# Side-chain requirements of a minibinder against Reut_A2877

The target is Reut_A2877, a PKHD-type hydroxylase from Cupriavidus pinatubonensis. The site considered here is largely helical, with some loop residues, and the design is a 66-residue minibinder.

Target sequence: MLVVIPQVLNAEQVGAVRERLEHAGEAWVDGRVTAGYSGAPVKFNQQIDERSDVALECQRLILGMLERNPRFISAALPNIVYPPMFNRYSEGMTFGAHVDGSVRIHPHDGRKLRTDISATLFLSPHDSYDGGELQVQDTYGMHSVKLDAGDMVVYPATSLHQVTPITRGTRVASFFWIQSLIRDDTQRSLLFDMDNAIQRLNQTGADEEARRTLVGCYHNLLRQWSET

Starting binder sequence: MSFDEKAYEILKGAVNEGATYEELMEALEELKEEFPDPESVRIAEELMKNPGPANLHFQEKKYARR

Structure prediction before any mutation:
Amino acid sequence: MLVVIPQVLNAEQVGAVRERLEHAGEAWVDGRVTAGYSGAPVKFNQQIDERSDVALECQRLILGMLERNPRFISAALPNIVYPPMFNRYSEGMTFGAHVDGSVRIHPHDGRKLRTDISATLFLSPHDSYDGGELQVQDTYGMHSVKLDAGDMVVYPATSLHQVTPITRGTRVASFFWIQSLIRDDTQRSLLFDMDNAIQRLNQTGADEEARRTLVGCYHNLLRQWSET
Amino acid sequence: MSFDEKAYEILKGAVNEGATYEELMEALEELKEEFPDPESVRIAEELMKNPGPANLHFQEKKYARR
């Protein structure tokens, strides 16, 4: 399930994050320092050192906004969120087709994190660069994603994906992973659709008893399928 | 009661104690009136706009921790 989450950050918040990243200096490092053997040969970008003050400051803003974002919560059903990382791609930079690493180590406490969901929060205006499209494979073909600054996409971390070469400008983004309460993408999709349907029924003033029954079903499925 | 304590009681009612959608909306309107500062109003309005079981469940757990 690929879900677009608009305006995780507003324009002012995007501006604040970009200002910090643009002045990060030595905190920008070669992106291959965090790549595994399968990713390293095709990864050509820069990343913010995840232990830097810049990374920690920007992470706090993003995590705070995600905690309040109902669409993110409904789509991801987050258990553990890997602290957001930051990258940039200038002209000629790219990340070739790959699948993300299956388990990561949380940098602050050493917990193992199963990567159920990949997230990309766009931080550059879509017309400020050429190329740099996130392309995600599914059973029907390739989704091409290039969102405006402040918008986020979540998709299954099991998906083959790439960032197409930058041919003009600079693409700045945040990227991270979520261990969901729900490992299975099909089950997450069902719960996401059910949650949205219940919200729409609430707005219509539909049968209160039926709405309460559906809420009960939602929680019973969440209980049955969750892995904590 | 603080905003956080009152928000938790409202969310607990909705998630665990069978409060109706209409009772939840009424309680959130009262919360806005009691705490008129912009941040409290924004939070209450976000809950009113997004009363799905996923959001209510996660927000209830967040306010339970403070």

On the target, nonpolar P70, I73, L77, P78 and L181 are accompanied by charged E67 and R68 and by a polar series comprising D195, Q199, N202 and E208. The structures and binding outcomes described here all come from computation, and none has been measured. Each candidate is made from and compared with the reference, the best design up to that point.

## 1. K49E and N50H

Binder K49, in helix 3, has no persistent target contact, while the loop residue N50 rests against target P70. Replacing both puts the candidate far behind in the prediction, and the starting design remains the reference. The binder cannot be placed reliably, so contacts cannot show which replacement is responsible.

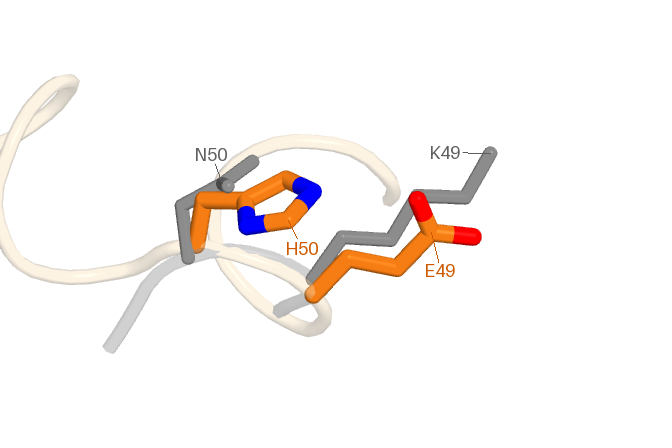
K49E and N50H with the old binder overlaid on the new pose, old side chains gray and new ones orange; target residues, otherwise blue, are too distant to appear. The close-ups each come from a single predicted structure, whose polar contacts are dashed; the text follows the consensus of the predictions, so the two can differ.

## 2. K61R

Binder K61, in helix 4, lacks a lasting partner on the target. With K61R the prediction comes out about level, and the reference stands. Arginine finds no partner either, which probably explains why this exchange of positive side chains matters little.

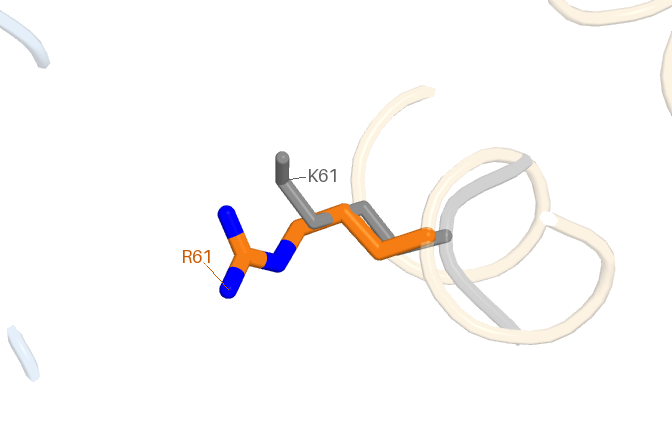
K61R, with no target residue near enough to draw.

## 3. F58M

F58M replaces a helix 4 ring that lies against target I73, L77, P78 and L181. The candidate comes out behind in the prediction and is set aside. Methionine reaches I73 and P78 but loses L77 and L181. Its flexible chain probably covers this nonpolar patch less well, and new contacts elsewhere with target R68 and Q199 appear not to compensate.

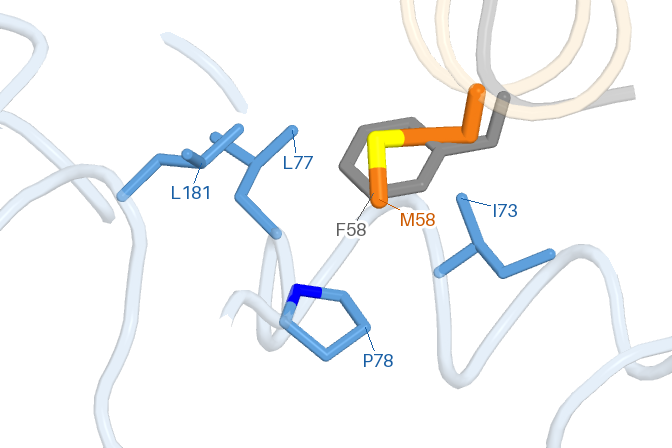
F58M beside target I73, L77, P78 and L181.

## 4. F58V

The same ring, with the same nonpolar neighbours, now undergoes F58V. This design falls far behind in the prediction, so F58 stays. No dependable bound arrangement emerges. Valine is hydrophobic but presumably too short to span the patch, and its branching also suits a helix poorly.

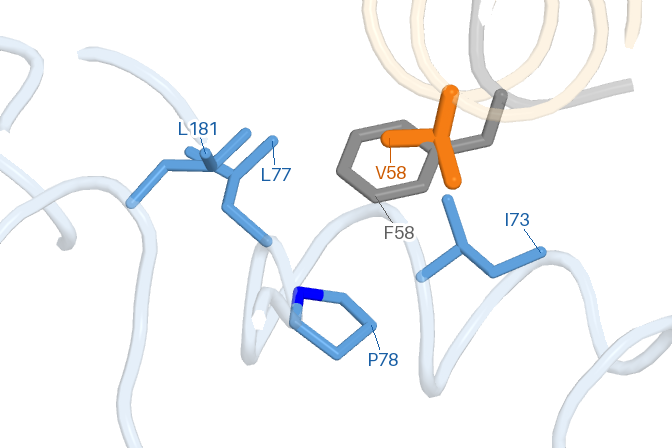
F58V with target I73, L77, P78 and L181.

## 5. P51W

Binder P51, in the loop before helix 4, only grazes target Q199 and N202. P51W comes out far behind in the prediction and is discarded. The binder's placement becomes uncertain, perhaps because the loop needs proline's rigidity or has no room for tryptophan.

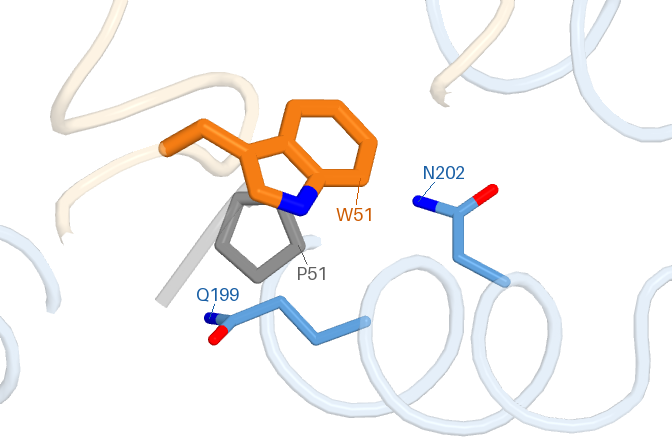
P51W near target Q199 and N202.

## 6. G52S and K62L

Binder G52, in that loop, makes marginal contact with target D195 and Q199, as K62 in helix 4 does with target E67. Together, G52S and K62L come out ahead in the prediction and define the new reference.

S52 hydrogen-bonds to D195 and lies against Q199, with which it also forms a backbone hydrogen bond. L62 settles against target E67 and R68, and binder K49 and P51 also engage Q199. Serine plausibly anchors the loop while leucine covers the nonpolar stems of the charged residues, although their contributions are not separated here.

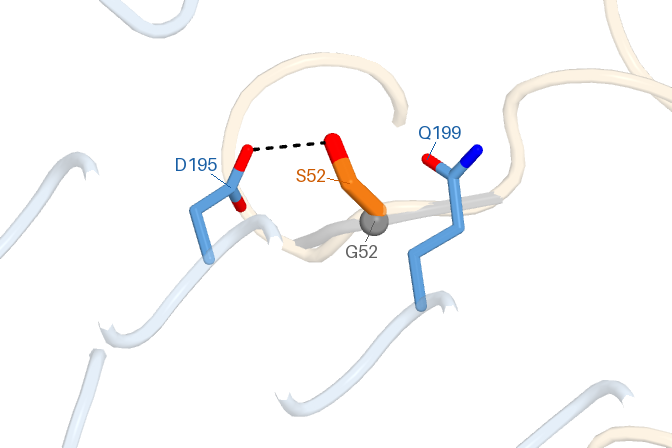
G52S with target D195 and Q199.

## 7. K49E and K61R

Binder K49 now has a backbone hydrogen bond with target Q199, while K61 remains unengaged. Combining K49E with K61R leaves the prediction essentially even, and neither is kept. E49 preserves the backbone bond and R61 brushes target L181. Target R68 gains a salt bridge with binder E46 but loses a hydrogen bond with binder Y63, changes that may cancel. Tolerance of K49E points to N50H as the likelier problem in candidate 1, though the background differs.

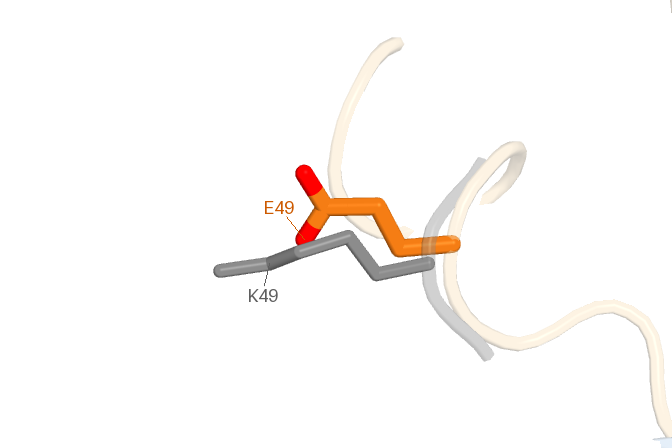
K49E, with no target residue within drawing distance.

## 8. I43T and H57M

In helix 3, binder I43 lightly meets target R68; in helix 4, H57 leans on target H219. With I43T and H57M, the candidate probably comes out behind in the prediction and is not retained. T43 has no stable contact, M57 shifts to target L222, and the loop's contacts with Q199 rearrange. Either replacement could account for the apparent cost.

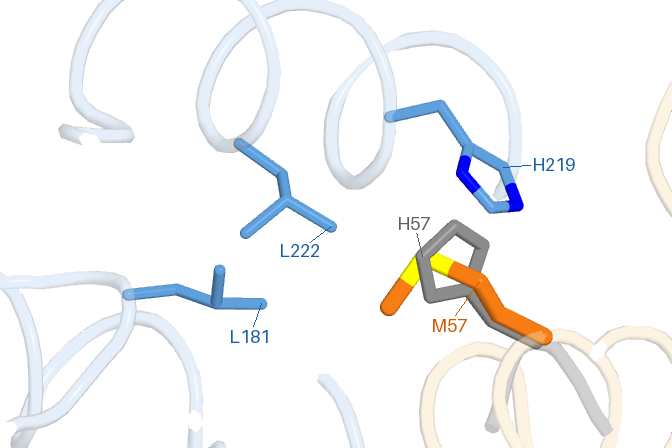
H57M among target L181, H219 and L222.

## 9. F58Y and K61R

F58Y adds a hydroxyl to the ring covering target I73, L77, P78 and L181, and K61R again alters the free lysine. Neither ahead nor behind to any clear degree in the prediction, the pair leaves the reference unchanged. Y58 keeps I73 and P78 and trades the others for target E67, while R61 hydrogen-bonds to the backbone of P78. Retaining an aromatic ring may suffice, although arginine could be masking a cost.

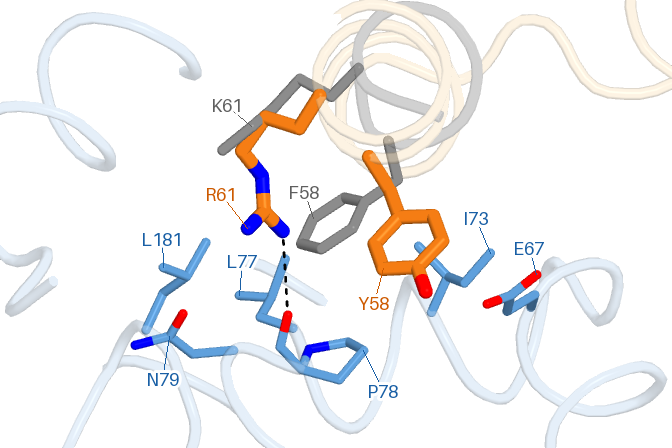
F58Y and K61R with target E67, I73, L77, P78, N79 and L181.

## 10. S52R

S52R replaces the loop serine that bonds to target D195 and Q199. The prediction puts this candidate far behind, and serine stays. No trustworthy pose results. Although arginine could in principle pair with aspartate, it is probably too long for this position.

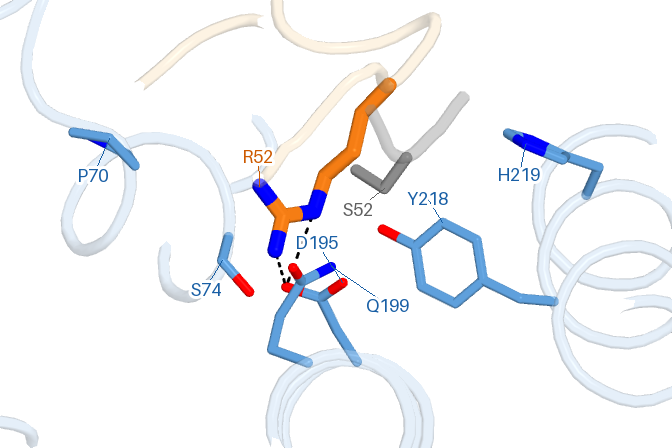
S52R, with the old binder overlaid on the new pose, among target P70, S74, D195, Q199, Y218 and H219.

## 11. T20S

Binder T20, in the loop before helix 2, sits against target E208. T20S edges slightly ahead in the prediction and becomes the reference. Serine only skims target E208 and R212, so the contacts do not explain the small gain.

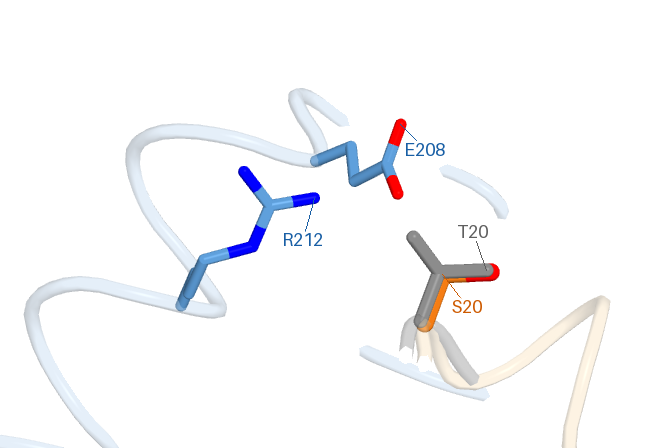
T20S near target E208 and R212.

## 12. S20T and N55F

S20T restores threonine where serine skims target E208 and R212, and N55F replaces a helix 4 asparagine touching target P70. The pair comes out slightly ahead in the prediction and is carried forward.

T20 regains its contact with E208, F55 spreads across target R68, P70 and I73, and binder E46 also meets P70. This design differs from candidate 6 only by N55F, so the modest advance over that design likely reflects the ring covering more nonpolar surface.

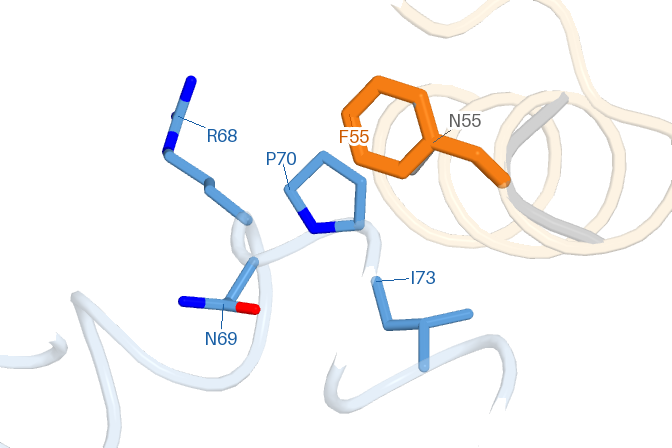
N55F with target R68, N69, P70 and I73.

## 13. Y21N and L62Y

Binder Y21, in helix 2, rests on target N202, and L62 lies along target E67 and R68. Introducing Y21N and L62Y leaves the candidate far behind in the prediction, and both are dropped. N21 scarcely reaches N202 and E208, Y62 retains only E67, and binder K49 and P51 release Q199. Lost packing at either position may unsettle the interface, but neither replacement is tested alone.

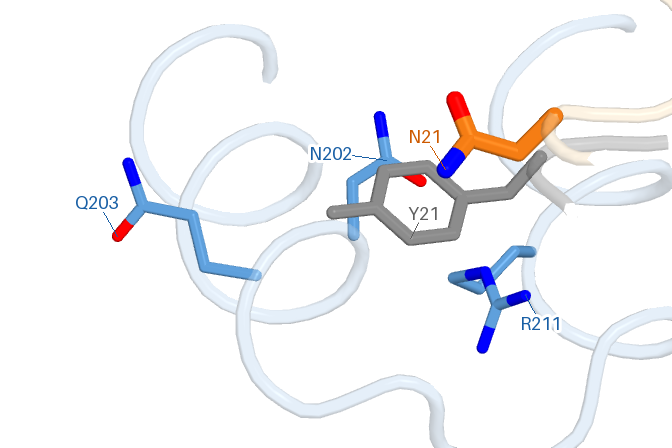
Y21N near target N202, Q203 and R211.

## 14. S52G

S52G removes the serine side chain that engages target D195 and Q199. The design comes out far behind in the prediction, and the reference holds. The binder no longer adopts a reliable pose, plausibly because the hydroxyl is gone and the loop is more flexible. Glycine does allow a pose in the starting design, so the size of this penalty may depend on the surrounding sequence.

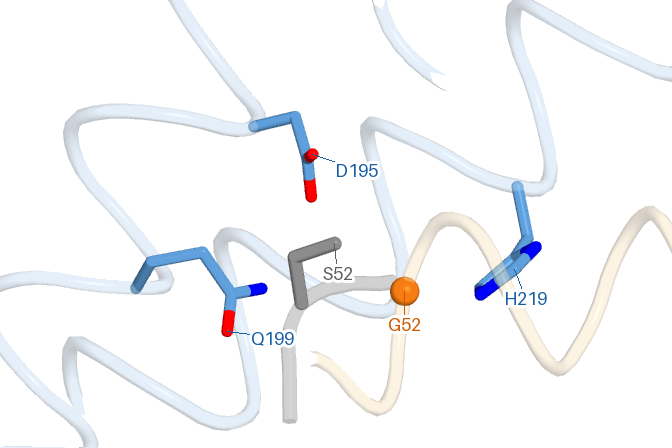
S52G with target D195, Q199 and H219.

## The resulting design and what the target favors

Candidate 12 is the best design overall, carrying G52S, N55F and K62L. It comes out far ahead of the start in the prediction, with moderate confidence in the modelled interface.

Final binder sequence: MSFDEKAYEILKGAVNEGATYEELMEALEELKEEFPDPESVRIAEELMKNPSPAFLHFQEKLYARR

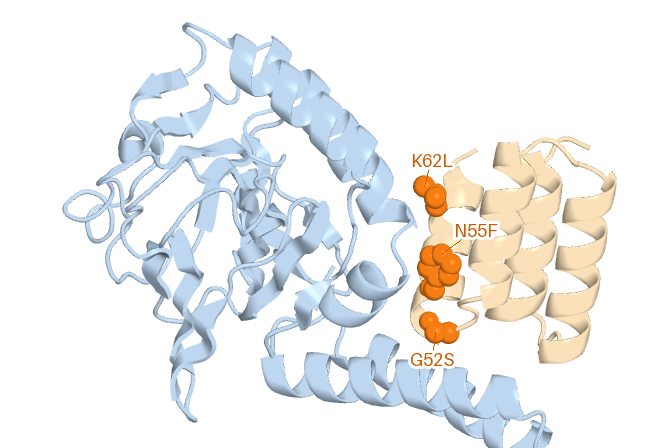
The final complex, with the target pale blue, the binder pale orange and side chains differing from the start as orange spheres.

The predictions favor an interface carried by binder helix 4 and the preceding loop. Position 52 calls for a small hydrogen-bonding side chain, serine, facing target D195 and Q199. Position 58 prefers an aromatic ring over the nonpolar patch around target I73 and P78, and phenylalanine at 55 modestly extends that coverage. Leucine at 62 and tyrosine at 21 are worth retaining, although the evidence comes from paired replacements. Position 61 tolerates arginine, and position 20 accepts serine or threonine.

The predictions disfavor glycine or arginine at 52, methionine and especially valine at 58, and tryptophan at 51. Histidine at 50 is also suspect, making the loop before helix 4 a region to alter with particular care.